Student: The target is a bacterial DUF1565 domain-containing protein, or perhaps one domain of it: MRVKQRVDIDVNYDCADSTGTYNLYWQTLDIDFNIEKEVHYVEPSGSCGGNTPCYLTIQEAIDAAGSRATIKIAEGRYYEDLTLSSPKVLTLQGGWDTAFTTRTSNTTVDSLSISSGTVTAEYLICQ

The binder is a nanobody, numbered sequentially rather than by an antibody scheme: EVQLVESGGGVVQPGGSLRLSCVASRIDLSLYSFAWYRQTPGNQRDWLATIYKKGGARYADSVKGRFTVSRDNAKNTVYLQMNSLRPEDTALYYCRDTKHSYWGQGTLVTVSS

The two are predicted to dock like this:
């Protein structure tokens, strides 16, 4: 079952260098409850609460991700200009605590530039 | 082959200061972020600080305000300035670029009276 969801990006308008692709919105129907997603974790201590694979920077996770992946990113300020230049479909989930159990905050980066592929961003602020 | 060589460790009294160096070879420092870690016997390596390739730094709470990470891209060197050292800062200190996943021998810091 192919599932697509358009998610409004909570992006700070000061992210003037960001380029994005909006996905078409459609109703999600999940018939296969055993589908496992490829997930990557970003947390500056490198522990990621025991979750793997764990990266210190967001760009490393973007680069290592396969064609379709979720990248869970611990809250806080990352001094990175993020780029995606390959045809990957990524979900960037910011705002996680360092154990990746709750999400009540934001992840802040310098910019996000997409020249190929697509990004769905959640709790991600560009400053 | 990329090599990161830590130096500058030594014995210092509580309240003292040390500056650690991490010299990189065969890698353009300006293209990578770097992090400092430390390890005590029987424990996992603890992250201390990250300096991003464009600048800017993040610190673990345990060292924020006492340690400062910096870089000199012309010398291909990352630094860790450690001030107000405490006995619990005694450890083997490592640097690591954020792209590669191997460890050097580190540099030993001992804080004792």
């Amino acid at each position: 079952m192919r599932v697509k969801q358009r998610v409004d990006i909570d992006v700070n308008y000061d992210c003037a260098d960001s380029t994005g692709t909006y996905n078409l919105y459609w109703q999600t129907l999940d018939i296969d409850f055993n589908i496992e997603k490829e997930v990557h974790y970003v947390e500056p201590s490198g522990s990621c609460g025991g979750n793997t694979p764990c990266y210190l920077t967001i760009q490393e996770a973007i680069d290592a991700a396969g064609s379709r992946a979720t990248i869970k990113i611990a809250e806080g300020r990352y001094y990175e200009d993020l780029t995606l230049s390959s045809p990957k479909v990524l979900t960037l989930q910011g705002g996680w605590d360092t154990a990746f159990t709750t999400r009540t905050s934001n992840t802040t980066v310098d910019s996000l530039s997409i020249s190929s592929g697509t990004v769905t961003a959640e709790y991600l602020i560009c400053q | 082959e990329v090599q990161l060589v830590e130096s500058g460790g030594g014995v210092v009294q509580p309240g003292g200061s040390l500056r650690l160096s991490c010299v990189a070879s065969r890698i353009d420092l300006s293209l990578y972020s770097f992090a400092w870690y430390r390890q005590t016997p029987g424990n996992q390596r603890d992250w201390l600080a990250t300096i991003y390739k464009k600048g800017g730094a993040r610190y673990a709470d345990s060292v924020k305000g006492r340690f400062t990470v910096s870089r000199d891209n012309a010398k291909n060197t990352v630094y860790l300035q450690m001030n107000s050292l405490r006995p619990e800062d005694t450890a083997l200190y490592y640097c690591r670029d954020t792209k590669h996943s191997y460890w050097g021998q580190g540099t030993l810091v001992t804080v004792s009276s």

How does it sit?

Tutor: The structures and outcomes here are all computed, so they are presumably sensible guesses, but none is a measurement. The nanobody mainly meets target loops. Its framework W47 lies against target P44 and S45, hydrogen bonding to the P44 backbone. In CDR2, Y52 rests on target T57, Y78, Y79 and E80, while K54 lies against Y79 and forms salt bridges with D81 and D110. Binder R58 touches target P44 and hydrogen bonds to Y78 and the E75 backbone. In CDR3, T98 contacts target L56 and T57, and the K99 backbone bonds to target E60.

Student: What happens with the binder swaps R58N and T98S?

Tutor: They are predicted to be strongly beneficial, and this variant becomes the incumbent. The shorter N58 trades arginine's contacts for a hydrogen bond to the target R77 backbone. S98, a methyl group smaller, only grazes target L56, T57 and E60. Binder Y37 replaces W47 in bonding to the P44 backbone, binder R96 meets L56, and K99 loses its bond to E60. Smaller side chains may let the nanobody settle differently, but neither swap can be credited alone.

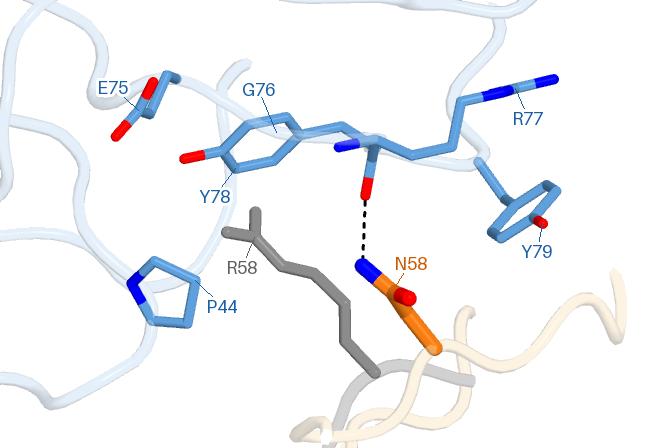
R58N near target P44, E75, R77 and Y78, with the old side chain gray, the new one orange and target residues blue. Each close-up shows one of several predicted models, with close polar atoms joined by dashes; the text follows the consensus of the predictions, so the two can differ.

Student: And K54S with S98V?

Tutor: That pair is predicted to be deleterious. S54 bonds to the target Y79 backbone but gives up the salt bridges to D81 and D110. V98 sits more closely against target L56 and T57, while binder Y37 loses hold of P44 and S45. Removing a positive charge beside acidic residues is a plausible cost, though valine may contribute.

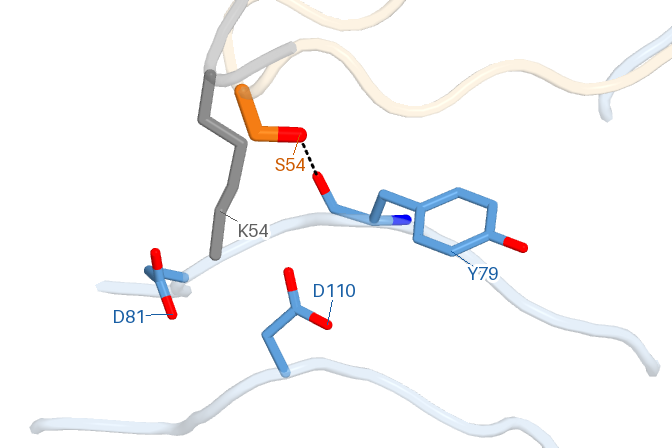
K54S beside target Y79, D81 and D110.

Student: How about Y52M and A57M in CDR2?

Tutor: The predicted effect is severely deleterious. In the incumbent, Y52 lies across target Y78, Y79 and E80, and A57 brushes Y79. The variant cannot be placed reliably, so its contacts are unknown. Flexible methionine may be a poor substitute for a flat ring.

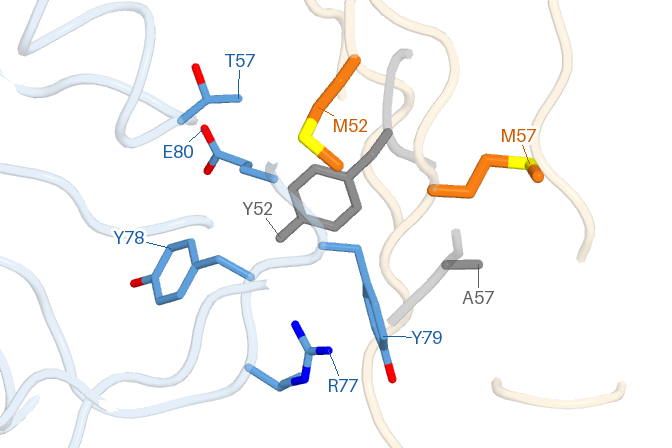
Y52M and A57M near target T57, Y78, Y79 and E80.

Student: What about Y32P with Y52N?

Tutor: These too are predicted to be highly deleterious, leaving no trustworthy pose. Y32, in CDR1, only skims target E60, but proline could reshape its loop. Asparagine at 52 offers far less surface to target Y78, Y79 and E80 than tyrosine does.

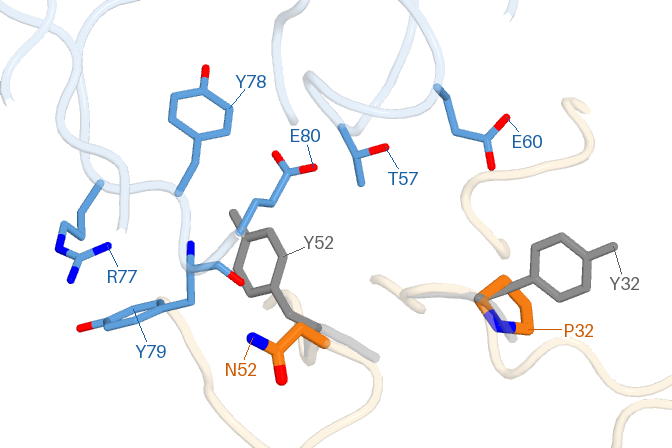
Y52N and Y32P, overlaid on the earlier design's pose, near target E60, Y78, Y79 and E80.

Student: Suppose we combine S33A, A57G and K99Y?

Tutor: The combination is predicted to be beneficial, and all of it carries into the new incumbent. Binder positions 33 and 57 still just brush target T57 and Y79, respectively, and Y99 touches E60 less than lysine does. The larger changes lie elsewhere: binder W47 and T50 gain hydrogen bonds to the target P44 backbone, Y37 shifts its bond to the S45 backbone while packing less there, and R96 leaves L56. Glycine's flexibility might allow this adjustment, but the contacts don't single out a cause.

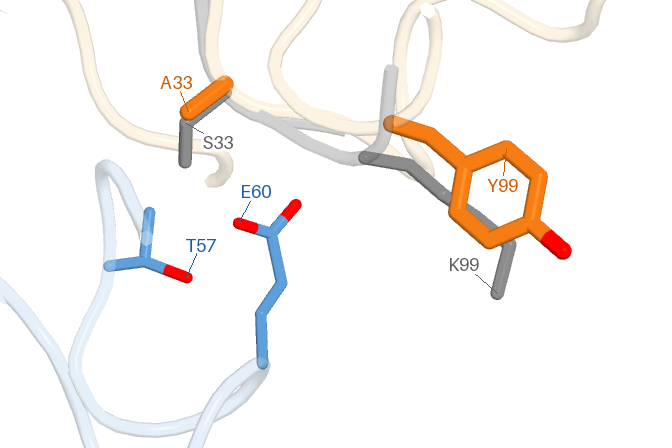
K99Y and S33A near target T57 and E60.

Student: What do G56H and G57P do?

Tutor: The prediction is sharply deleterious. H56 lies against target Y79 more fully than glycine does, and P57 still skims it. However, the bonds from binder W47, T50 and Y37 to the target backbone disappear, with Y37 switching back to P44. Replacing the glycines, especially with rigid proline, may restrict the shape of CDR2.

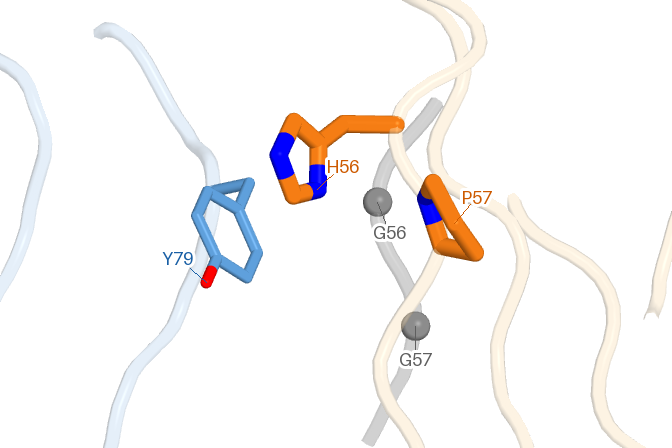
G56H and G57P beside target Y79.

Student: And T50F together with G56A?

Tutor: They are predicted to be very deleterious. F50 reaches target L56 and T57, and A56 meets Y79. But phenylalanine lacks threonine's hydroxyl, and the bond from position 50 to the P44 backbone goes, as does the one from W47. Binder Y52 also leaves target T57. The added nonpolar contact apparently fails to compensate.

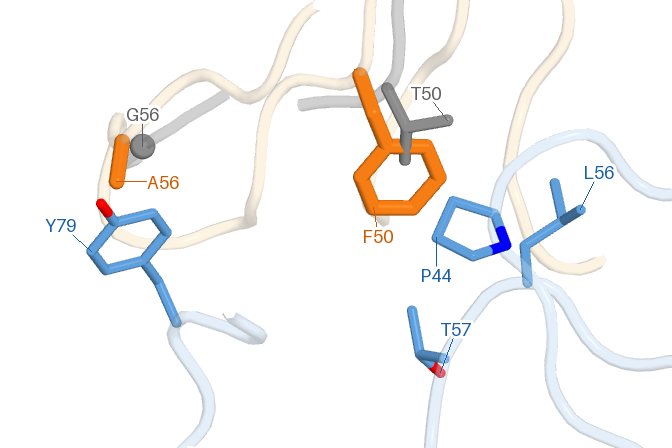
T50F and G56A among target P44, L56, T57 and Y79.

Student: How does Y52I with K54Y fare?

Tutor: It is predicted to be heavily deleterious, with no dependable placement. Branched isoleucine replaces the ring spanning target T57 and Y78 to E80, and uncharged Y54 cannot form salt bridges with D81 and D110. Either loss could matter.

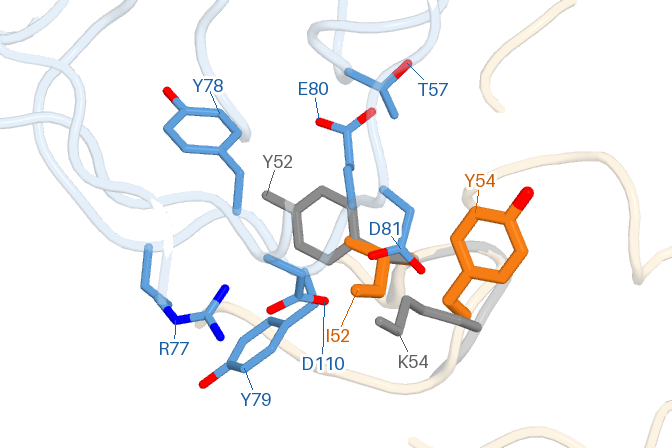
Y52I and K54Y, overlaid on the earlier design's pose, near target Y78, Y79, D81 and D110.

Student: What about Y52S and G56R?

Tutor: A large deleterious effect is predicted, and the pose is uncertain. Serine keeps a hydroxyl but probably cannot cover tyrosine's patch, while arginine adds bulk where glycine just grazes target Y79.

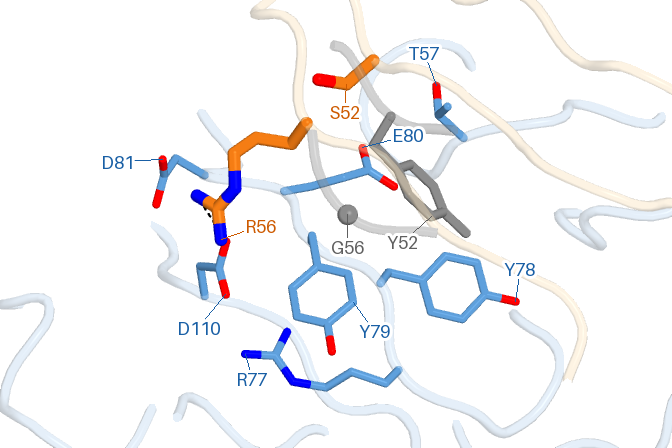
Y52S and G56R near target Y78, Y79, E80 and D81.

Student: What if N58R restores the starting arginine, alongside S98V?

Tutor: That variant is predicted to be strongly deleterious. R58 rests on target P44 and G76 without asparagine's bond to the R77 backbone. In this incumbent, S98 hydrogen bonds to target E60; valine keeps the L56 contact but cannot make that bond. Binder Y37 and T50 also lose their bonds to the target backbone, so the disturbance appears to spread.

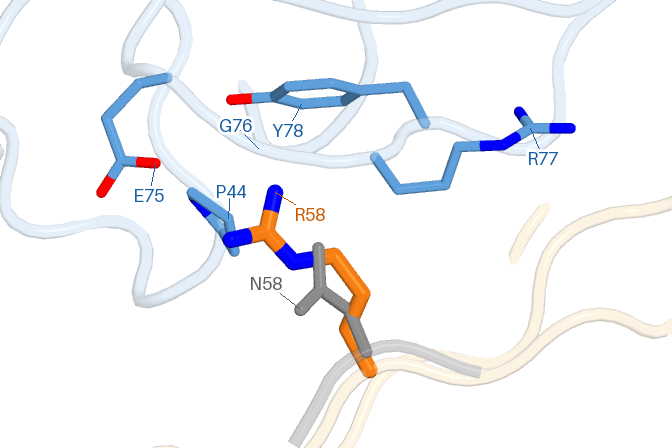
N58R near target P44, G76 and R77.

Student: And Y52W, S98G and Y99G?

Tutor: Together they are predicted to be severely deleterious, and no convincing pose emerges. Tryptophan is aromatic but may be too large for tyrosine's place. Glycine at 98 removes the hydroxyl that bonds to target E60, and adjacent glycines could loosen CDR3.

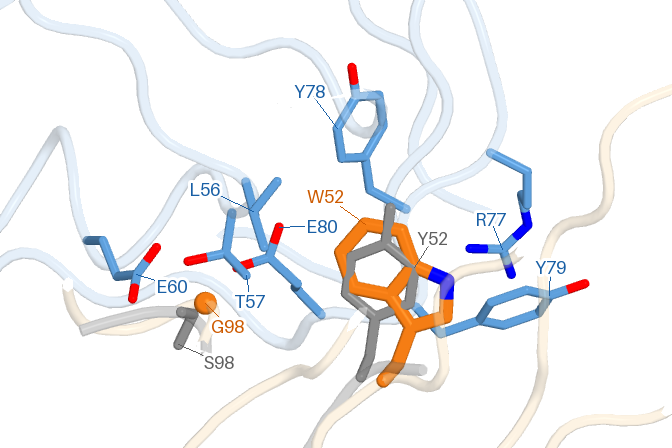
Y52W and S98G near target L56, T57, E60, Y78 and Y79.

Student: G57A and S98T both restore starting residues. What do they do?

Tutor: They are predicted to be highly deleterious, although each adds only a methyl group. A57 still brushes target Y79. T98 keeps the L56 contact but loses the E60 bond despite having a hydroxyl, and binder N58 leaves target P44. Threonine's branch may misdirect that hydroxyl, or alanine may constrain CDR2.

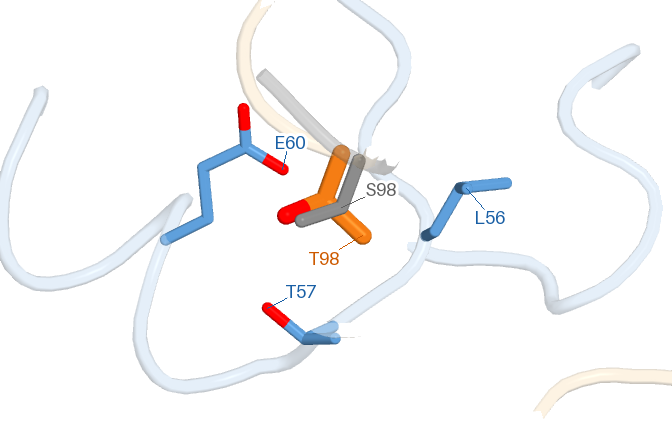
S98T beside target L56, T57 and E60.

Student: How about G56S with N58D?

Tutor: The pair is predicted to be sharply deleterious, without a reliable pose. N58 touches target P44 and bonds to the R77 backbone. Aspartate has a similar shape, but burying its charge there could be costly. Serine also takes away glycine's backbone freedom at 56.

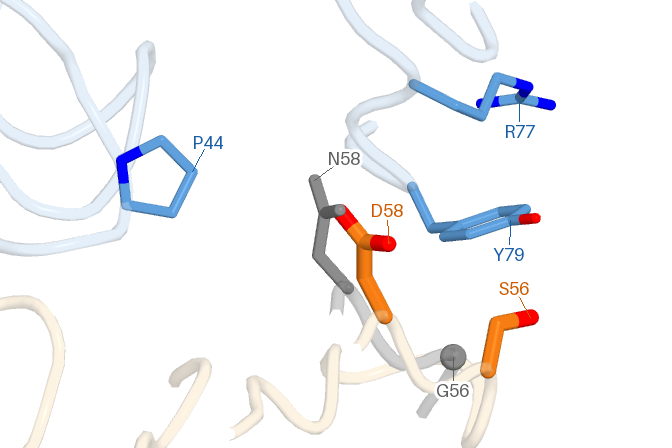
N58D and G56S near target P44, R77 and Y79.

Student: What happens with S98A and Y99R?

Tutor: The predicted outcome is deleterious. A98 still contacts target L56 but has no hydroxyl for E60. R99, like tyrosine, only skims E60 and forms no salt bridge despite its opposite charge. The missing hydrogen bond is the likeliest explanation.

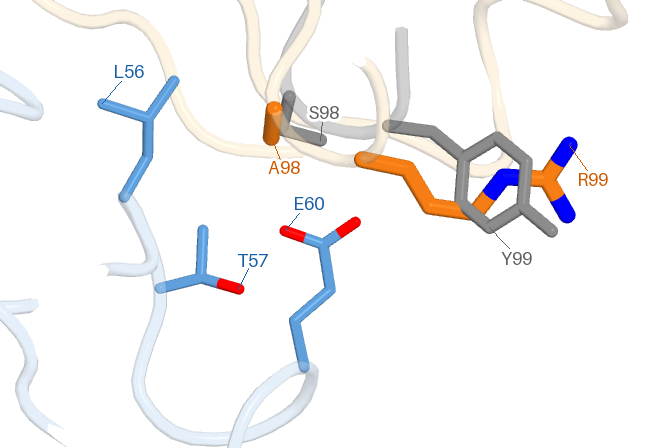
S98A and Y99R beside target L56, T57 and E60.

Student: And Y52F, G56F and G57L?

Tutor: These are predicted to be very deleterious, and the nanobody's position is left in doubt. F52 keeps the ring and drops only the hydroxyl, but bulky side chains also replace the glycines beside target Y79. We therefore can't tell whether that hydroxyl matters.

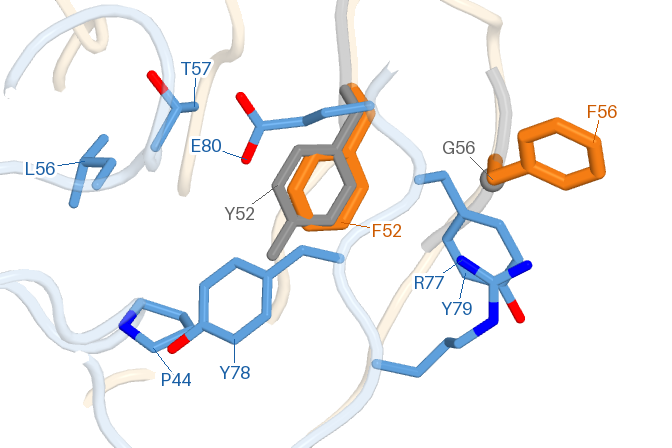
Y52F and G56F near target T57, Y78, Y79 and E80.

Student: What about N58V with Y99D?

Tutor: This variant is predicted to be beneficial and becomes the incumbent. V58 gives up the bond to target R77 but lies against both P44 and Y79, whose rings suit a compact nonpolar side chain. Binder Y37 also gains packing against target S45. D99 only grazes E60, which may be why the like charges are tolerated. Valine's packing is a plausible source of the gain, though it isn't tested alone.

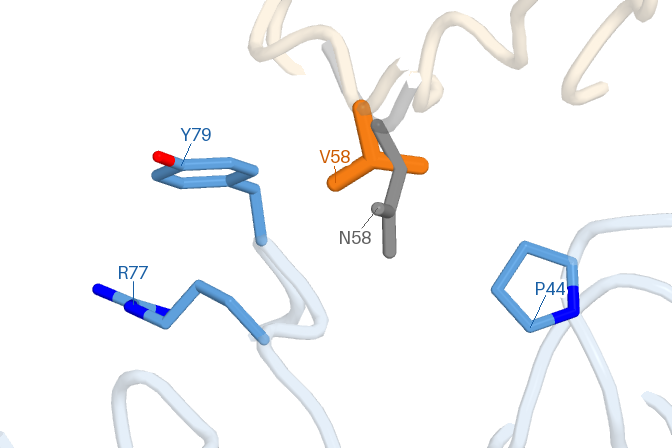
N58V among target P44, R77 and Y79.

Student: Which design is best overall?

Tutor: That one, carrying S33A, A57G, R58V, T98S and K99D relative to the start. It is predicted to be a large improvement, with a confidently modelled interface: EVQLVESGGGVVQPGGSLRLSCVASRIDLSLYAFAWYRQTPGNQRDWLATIYKKGGGVYADSVKGRFTVSRDNAKNTVYLQMNSLRPEDTALYYCRDSDHSYWGQGTLVTVSS

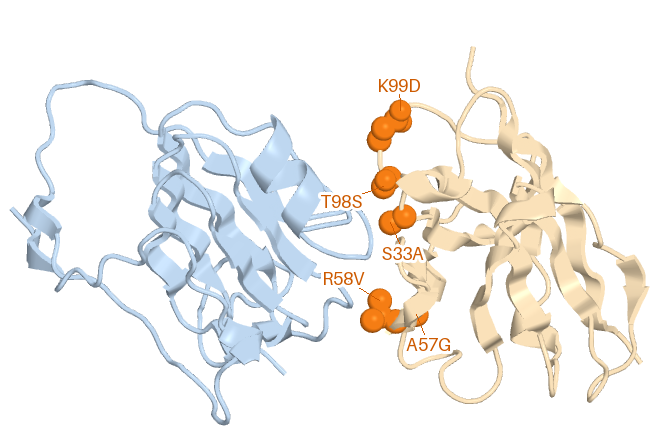
The whole final complex, with the target pale blue, the binder pale orange and side chains that differ from the start as orange spheres.

Student: So what does this target want from a binder?

Tutor: The predictions favor tyrosine at binder position 52, spread over target T57 and Y78 to E80, and lysine at 54, paired with D81 and D110. Binder Y37, W47 and T50 supply hydrogen bonds to the target backbone at P44 and S45. Position 58 suits a compact, uncharged residue, with valine against P44 and Y79 in the best design. At 98, serine fits beside target L56 and bonds to E60. Glycines are favored at 56 and 57, while 99 makes little contact and seems more permissive.

The predictions argue against replacing Y52 or K54, enlarging those glycines, or putting bulk at 50, charge at 58, or a branched or nonpolar residue at 98. Since every variant combines swaps, each of these preferences remains an inference.